The target was the ATP-cone domain of the transcriptional repressor NrdR from Staphylococcus aureus. The binding site lay along a helical stretch of the domain, where hydrophobic and small side chains were bordered by polar residues and by loops carrying positive charge.

Target sequence: LIVVKKDGTREQFSREKILNGLVRSCEKRPVRYQQLEDITNKVEWQLRDEGHTEVSSRDIGEHVMNLLMHVDQVSYVRFASVYKEFKDVDQ

Starting minibinder, 83 residues: GGEELEEDALQRREDAVLSSYLNRLKRKFGAKSPAAQMEIYSAFARVLSRLMREHGELPELEILARSHAEVARIMARRQAARQ

Backbone model:
Amino acid sequence: LIVVKKDGTREQFSREKILNGLVRSCEKRPVRYQQLEDITNKVEWQLRDEGHTEVSSRDIGEHVMNLLMHVDQVSYVRFASVYKEFKDVDQ
Amino acid sequence: GGEELEEDALQRREDAVLSSYLNRLKRKFGAKSPAAQMEIYSAFARVLSRLMREHGELPELEILARSHAEVARIMARRQAARQ
């Protein structure tokens, strides 16, 4: 599974990078490490179950946001403000 | 240990302010369902992202205050349009 970054660079999918990003985004929040591991695992399963050989970093961010919204509102907003490309800005 | 860093204390204050703004918006616009709450969260994230890019020189607390004001205006317009 290959991740295509915003700048067009390509790298192997890394659950550790997702998890580390979540840990940083949820630093000081009342979110358990296990919840972040569960999100990371579920995102990987969802992406692989969809059958894609490549995914964008934006698609990964959208999967993360859909799961994080149910865990902590501040964490969700901060993550979304960094990772989600908003159509109003990118159009 | 070490003392809590000034940056950590500022981040906790910023997080508390953001949480307060989100709660105030949910209360003001009656957002009780997950879908209604998500509308507020998504609008806030979008406005916050834009204002951080446009006003990256401002303190985050100021950007959060501006984000709150703009999201309140957006949500008021959406509510009026639904009625």

In the starting model, the binder's first helix laid Leu18 and Leu22 across target Val74 and Val77, while binder Asp8 and Asp15 faced the target's basic Lys28, Arg29 and Arg78. The second helix covered target Met69, Tyr76, Ala80 and Ser81, and the third paired binder Glu60 with target Arg78. All structures and changes in binding described here came from computation, not experiment. Each variant was made by swapping binder residues in the incumbent, the best design up to that point, and was compared with it.

## Variant 1: p.Tyr41Phe

The swap p.Tyr41Phe left predicted binding essentially unchanged, and the starting design remained the incumbent. Tyr41, on the binder's second helix, had hydrogen-bonded to target Gln73 and rested against Tyr76. Phenylalanine lost the bond but touched target Met69, Gln73, Tyr76 and Val77, suggesting that the hydroxyl was dispensable when the ring stayed well packed.

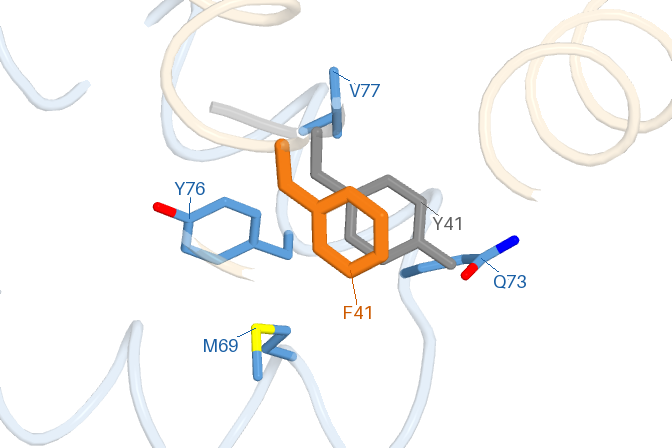
The p.Tyr41Phe swap, with the old side chain in gray, the new one in orange, and target Met69, Gln73, Tyr76 and Val77 in blue. The close-ups each come from a single predicted structure, whose polar contacts are dashed; some don't hold up in repeat predictions, and the text doesn't count them.

## Variant 2: p.Arg46Met

With p.Arg46Met, predicted binding was about the same. The arginine, on the second helix, had no stable partner, whereas methionine reached target Phe86 and Val89. Binder Leu48 meanwhile lost touch with target Ser81. The new hydrophobic contact brought no net benefit, and the swap was not kept.

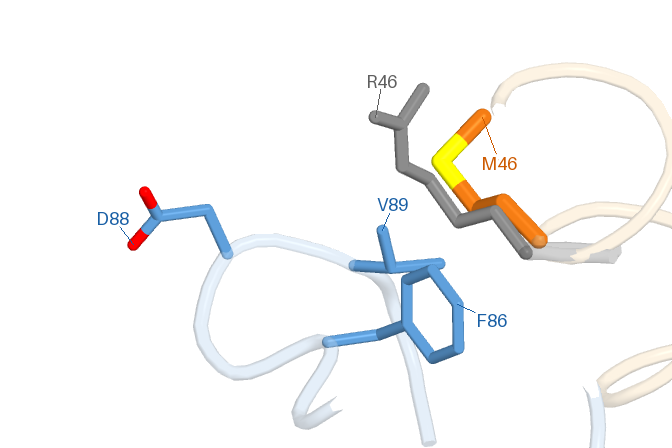
The p.Arg46Met swap beside target Phe86, Asp88 and Val89.

## Variant 3: p.Asp8Tyr/p.Arg12Asp/p.Leu22Ser

The combination p.Asp8Tyr/p.Arg12Asp/p.Leu22Ser greatly reduced predicted binding and was discarded. On the binder's first helix, Asp8 had formed a salt bridge with target Lys28, Leu22 had covered target Gln73 and Val77, and binder Arg12 had made no lasting contact. The variant could not be placed reliably on the target. Loss of the charge pair or of the leucine's packing was a plausible cause, but the swaps could not be judged separately.

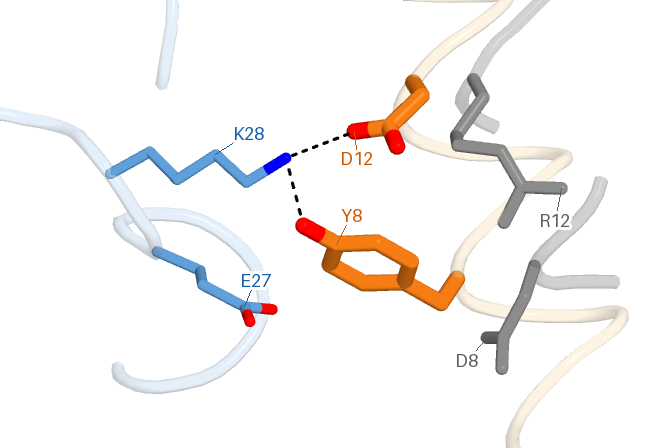
The p.Asp8Tyr/p.Arg12Asp swaps near target Glu27 and Lys28, with the old binder superimposed on the new pose.

## Variant 4: p.Ala45Trp

After p.Ala45Trp, predicted binding was reduced, so the alanine stayed. This second-helix residue had sat against target Val77 and Ala80, and tryptophan additionally reached Tyr76, Ser81 and Lys84. The broader contact did not itself explain the loss, although so large a ring may have prevented the helices from seating closely.

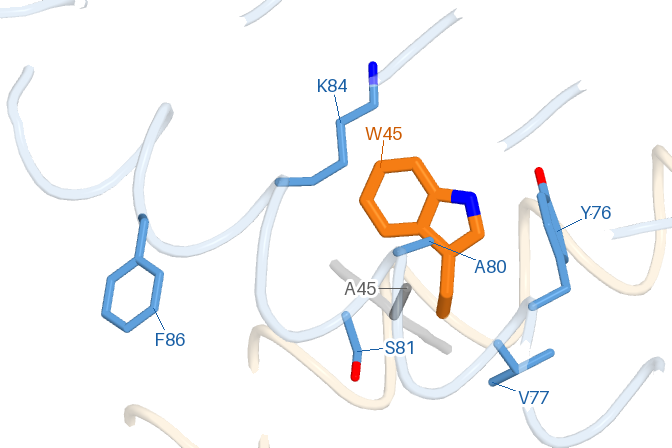
The p.Ala45Trp swap among target Tyr76, Val77, Ala80, Ser81, Lys84 and Phe86.

## Variant 5: p.Gln11Leu/p.Ser19Glu/p.Met38Lys

Together, p.Gln11Leu/p.Ser19Glu/p.Met38Lys slightly improved predicted binding, and this variant became the incumbent. On the binder's first helix, Gln11 had only grazed target Glu27, whereas leucine lay against Lys28. Binder Glu19 kept the serine's hydrogen bond to target Gln73 and added packing on Val74 and a salt bridge to Arg29, though it approached the like-charged Asp72. On the second helix, binder Lys38 retained the methionine's contact with target Met69, gave up Tyr76 and hydrogen-bonded to Asn66. This comparison alone could credit no single swap.

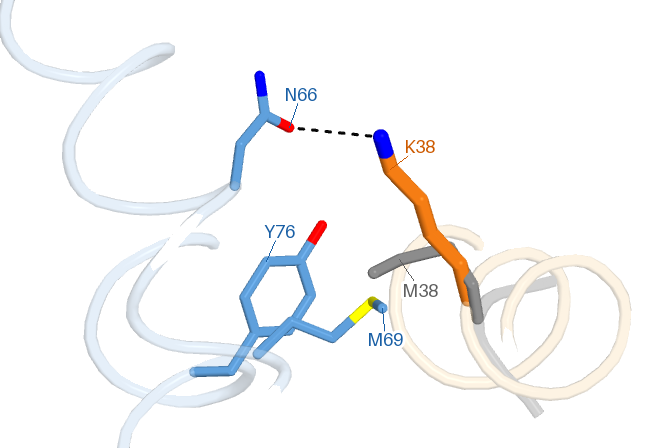
The p.Met38Lys swap with target Asn66, Met69 and Tyr76.

## Variant 6: p.Glu19Ser

The reversion p.Glu19Ser reduced predicted binding and was rejected. Serine still hydrogen-bonded to target Gln73, but the salt bridge to Arg29 and the contact with Val74 disappeared, and the binder shifted. With position 19 thus isolated, glutamate appeared to contribute to the incumbent, probably because its length and charge let it reach the arginine.

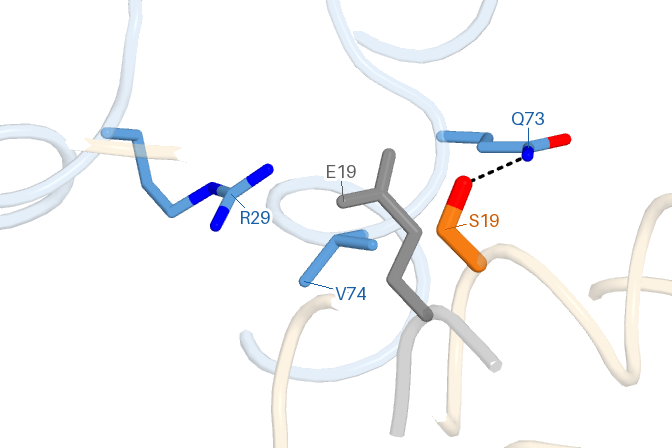
The p.Glu19Ser swap facing target Arg29, Gln73 and Val74.

## Variant 7: p.Asp8Gln

For p.Asp8Gln, predicted binding was much as before, and the incumbent stood. In that design, Asp8 on the binder's first helix only brushed target Lys28, and glutamine found no regular partner. The acidic group therefore seemed to add little in this background.

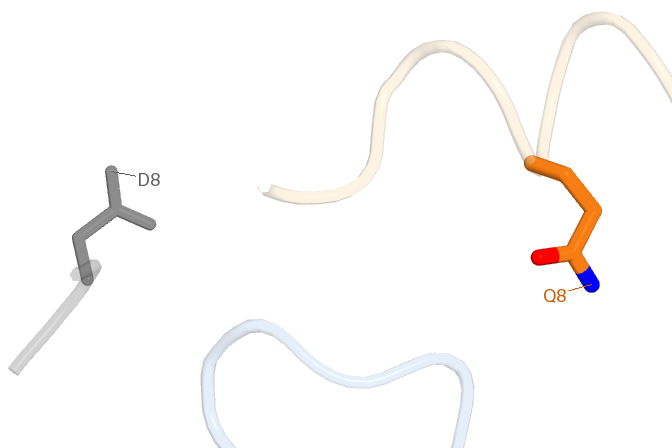
The p.Asp8Gln swap, with the old binder overlaid on the new pose.

## Variant 8: p.Leu5Phe

The p.Leu5Phe variant showed no appreciable change in predicted binding and was set aside. The position lay in a loop near the binder's amino terminus, where neither side chain engaged the target consistently, so the aromatic ring presumably had nothing to cover.

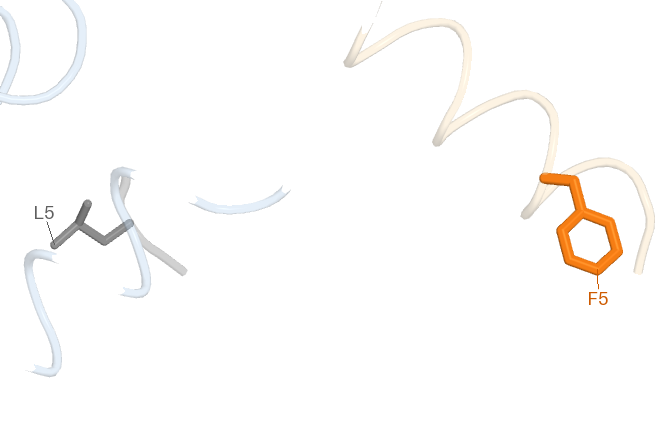
The p.Leu5Phe swap, shown with the old binder aligned to the new pose.

## Variant 9: p.Leu10Tyr/p.Leu11Ile/p.Arg53Lys

With p.Leu10Tyr/p.Leu11Ile/p.Arg53Lys, predicted binding was probably reduced, and the incumbent was retained. Binder positions 10 and 53, on the first and second helices, lacked stable target contacts before and after. Isoleucine at position 11 did not reproduce the leucine's packing on target Lys28. The binder also moved, and its Tyr41 lost contact with target Val77. Isoleucine's different branching may have mattered, but its effect was not isolated.

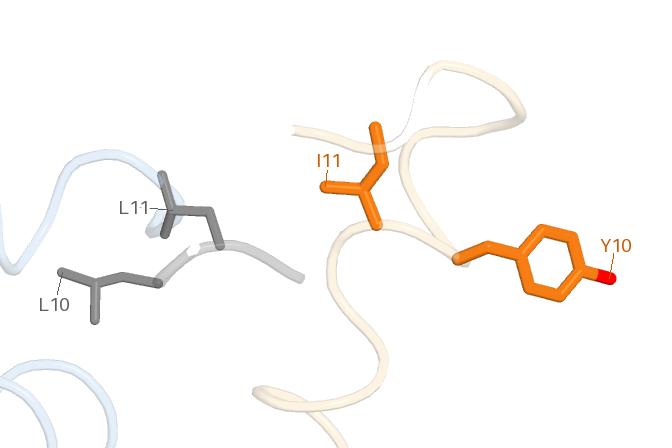
The p.Leu10Tyr/p.Leu11Ile swaps, with the old binder superimposed on the new pose.

## Variant 10: p.Ser42Asp

The single swap p.Ser42Asp slightly improved predicted binding and was carried forward. Ser42, on the binder's second helix, had hydrogen-bonded to target Tyr76. Aspartate preserved that bond and added a salt bridge to target Lys84. The new charge pair probably accounted for the gain, which came despite the loss of the hydrogen bond between binder Lys38 and target Asn66.

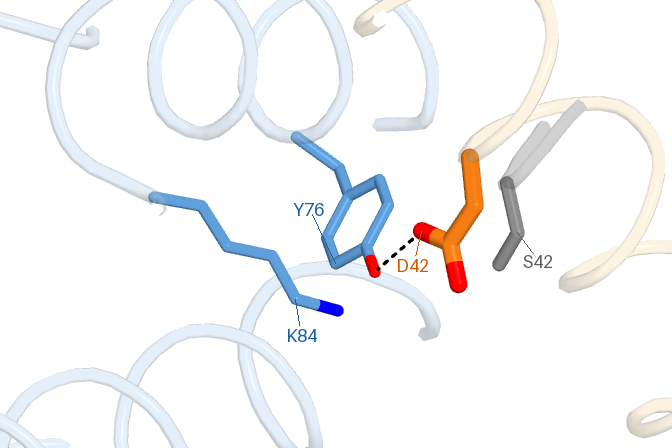
The p.Ser42Asp swap beside target Tyr76 and Lys84.

## Variant 11: p.Arg46Gln

Introducing p.Arg46Gln left predicted binding effectively unchanged, and the swap was not adopted. Arginine and glutamine both leaned on target Phe86, and a new salt bridge from binder Arg53 to target Asp88 gave no evident advantage. As with methionine earlier, this second-helix position appeared tolerant of different flexible side chains.

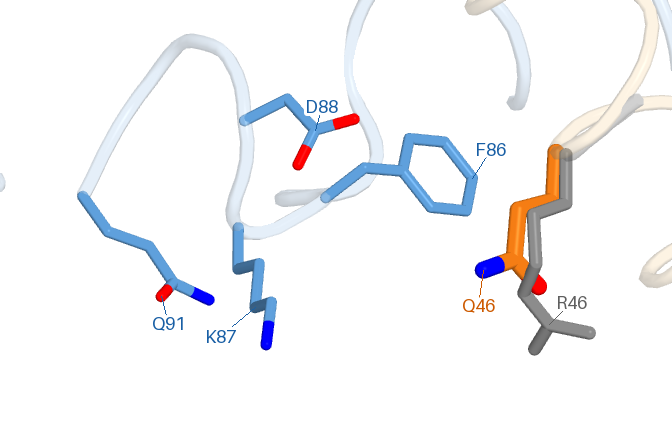
The p.Arg46Gln swap near target Phe86, Lys87, Asp88 and Gln91.

## Variant 12: p.Leu22His

With p.Leu22His, predicted binding was sharply reduced, and leucine was retained. It had packed against target Gln73 and Val77, whereas histidine touched only Val77. One helical turn away, binder Leu18 also lost its hold on target Val74 and Val77. A rigid, polar ring apparently suited this hydrophobic patch poorly and disturbed the neighbouring packing, an inference consistent with the earlier variant that carried serine here.

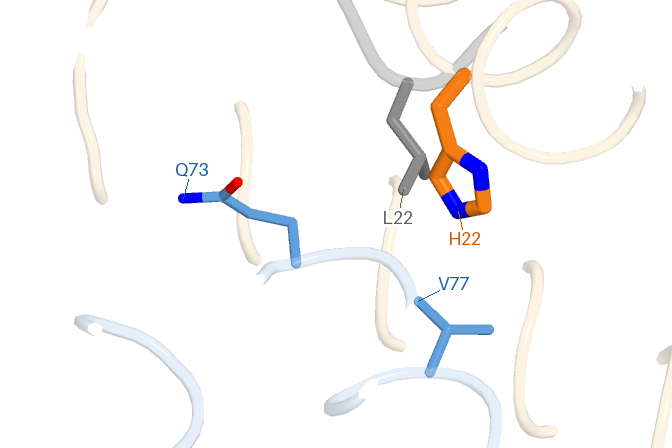
The p.Leu22His swap with target Gln73 and Val77.

## Variant 13: p.Glu19Leu/p.Leu22Gln/p.Asn23Tyr

The first-helix swaps p.Glu19Leu/p.Leu22Gln/p.Asn23Tyr reduced predicted binding and were dropped. Binder Leu19 still touched target Gln73 and Val74 but could not pair with Arg29. Binder Gln22 only skimmed the surface that leucine had covered, and tyrosine at position 23 lost the asparagine's hydrogen bond to target Gln73. The result agreed with the single swaps at positions 19 and 22, although each change's share remained unknown.

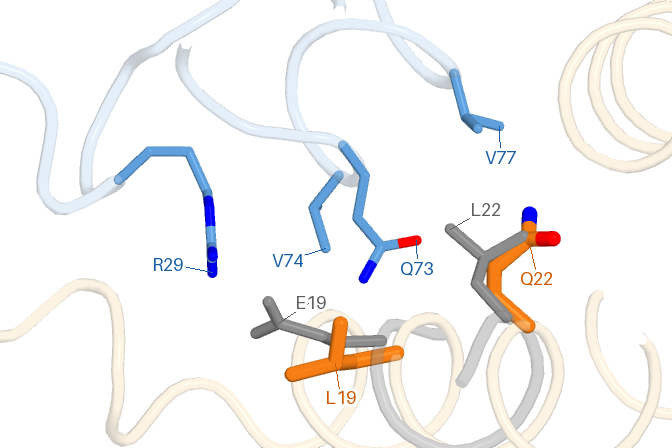
The p.Glu19Leu/p.Leu22Gln swaps opposite target Arg29, Gln73, Val74 and Val77.

## Variant 14: p.Ala45Tyr/p.Arg46Leu/p.Leu48Asn

On the second helix, p.Ala45Tyr/p.Arg46Leu/p.Leu48Asn reduced predicted binding, leaving the incumbent in place. Binder Ala45 had nestled among target Val77, Ala80, Ser81 and Phe86, but tyrosine met only Ala80 and Lys84. Binder positions 46 and 48 lost their respective contacts with target Phe86 and Ser81. As with tryptophan, bulk at position 45 may have hindered close approach, though the other swaps could also have contributed.

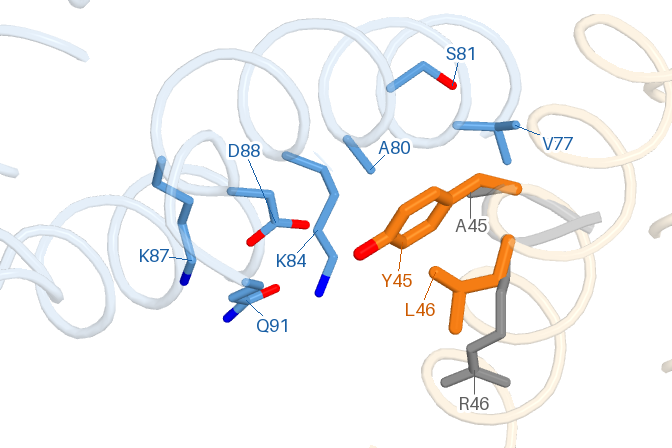
The p.Ala45Tyr/p.Arg46Leu swaps with target residues including Val77, Ala80, Ser81 and Lys84.

## Variant 15: p.Lys38Arg

The conservative swap p.Lys38Arg made little difference to predicted binding and was not retained. Both second-helix side chains touched target Met69 and lay near the like-charged Lys84. Arginine added a salt bridge to target Glu62 and hydrogen bonds to Asn66 and Tyr76. These gains may have been offset elsewhere, since binder Glu19 lost its salt bridge to target Arg29 and binder Phe44 left target Val77.

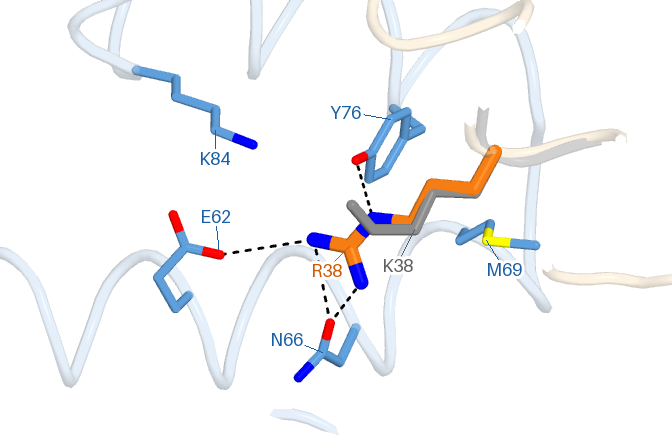
The p.Lys38Arg swap among target Glu62, Asn66, Met69, Tyr76 and Lys84.

## Variant 16: p.Asp15Asn

With p.Asp15Asn, predicted binding was greatly improved, and the variant became the incumbent. Asp15, on the binder's first helix, had formed salt bridges with target Arg29 and Arg78. Asparagine gave these up but kept the packing on target Arg29 and Val74, and it hydrogen-bonded to Arg78 and the backbone of Glu27. Unlike a carboxylate, an amide can both donate and accept hydrogen bonds, and it costs less to withdraw from water. Either property could explain why a neutral residue suited such basic surroundings.

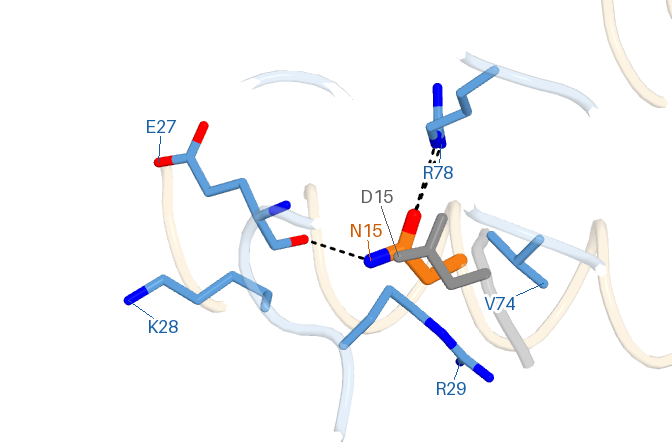
The p.Asp15Asn swap with target Glu27, Lys28, Arg29, Val74 and Arg78.

## Variant 17: p.Asn23Asp

After p.Asn23Asp, predicted binding stayed about level, and asparagine was kept. Both side chains hydrogen-bonded to target Gln73 from the binder's first helix. Because a glutamine can donate to either an amide or a carboxylate, the added charge probably mattered little.

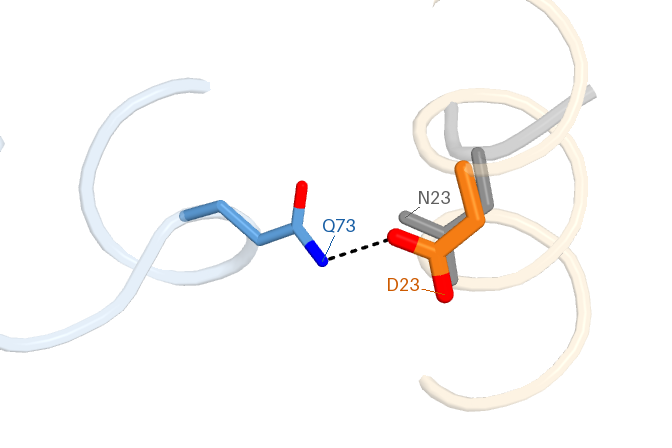
The p.Asn23Asp swap beside target Gln73.

## Variant 18: p.Leu18Met

The swap p.Leu18Met left predicted binding largely unaltered and did not displace the incumbent. Methionine preserved the first-helix leucine's contacts with target Val74 and Val77 and extended to Arg78. Either hydrophobic side chain seemed adequate to cover the valines.

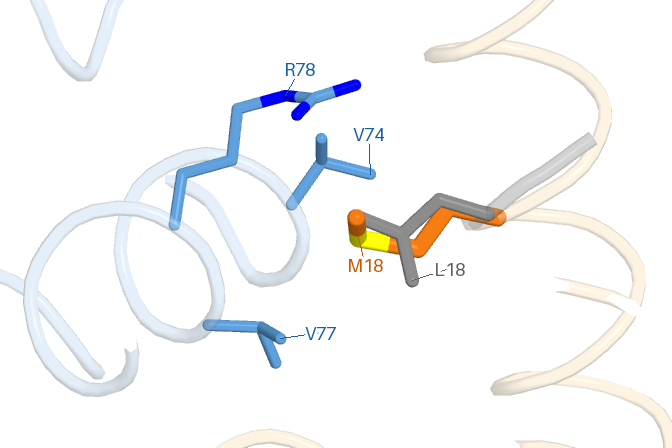
The p.Leu18Met swap against target Val74, Val77 and Arg78.

## The resulting design and the preferences of the site

The best design overall was variant 16, which carried p.Gln11Leu/p.Asp15Asn/p.Ser19Glu/p.Met38Lys/p.Ser42Asp. Its predicted binding was greatly improved over the starting design, and its interface was modelled with confidence.

Final sequence: GGEELEEDALLRRENAVLESYLNRLKRKFGAKSPAAQKEIYDAFARVLSRLMREHGELPELEILARSHAEVARIMARRQAARQ

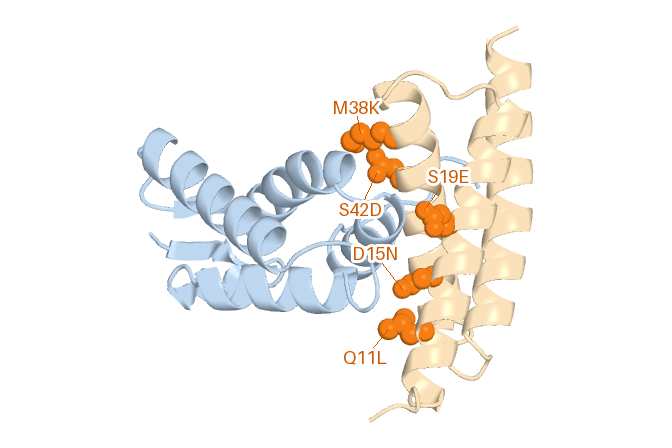
The final complex, with the target in pale blue, the binder in pale orange, and side chains that differ from the start as orange spheres.

The predictions favored a closely fitting hydrophobic centre, with binder positions 18 and 22 over target Val74 and Val77. Leucine or methionine served at position 18, while leucine was preferred at 22. Alongside them, binder position 41 accepted tyrosine or phenylalanine against target Tyr76, and position 45 did best as a small alanine against target Ala80.

Around this centre, the predictions favored well-matched polar groups. The clearest preference was for a neutral amide at binder position 15, bonded to target Arg78 and the Glu27 backbone. Glutamate was favored at binder position 19, opposite target Arg29. Aspartate offered a slight advantage at binder position 42, beside target Tyr76, although its salt bridge to target Lys84 did not persist in the final model. The individual benefits of binder Leu11 and Lys38 were not established, and the single swaps at positions 5, 8, 23 and 46 made little difference.

The changes to avoid, on this computed evidence, were polar residues at binder position 22, large aromatic rings at 45 and removal of the glutamate at 19. Extra contacts at the rim often brought no predicted gain, so the models favored preserving the central packing and matching each polar side chain to its immediate partners.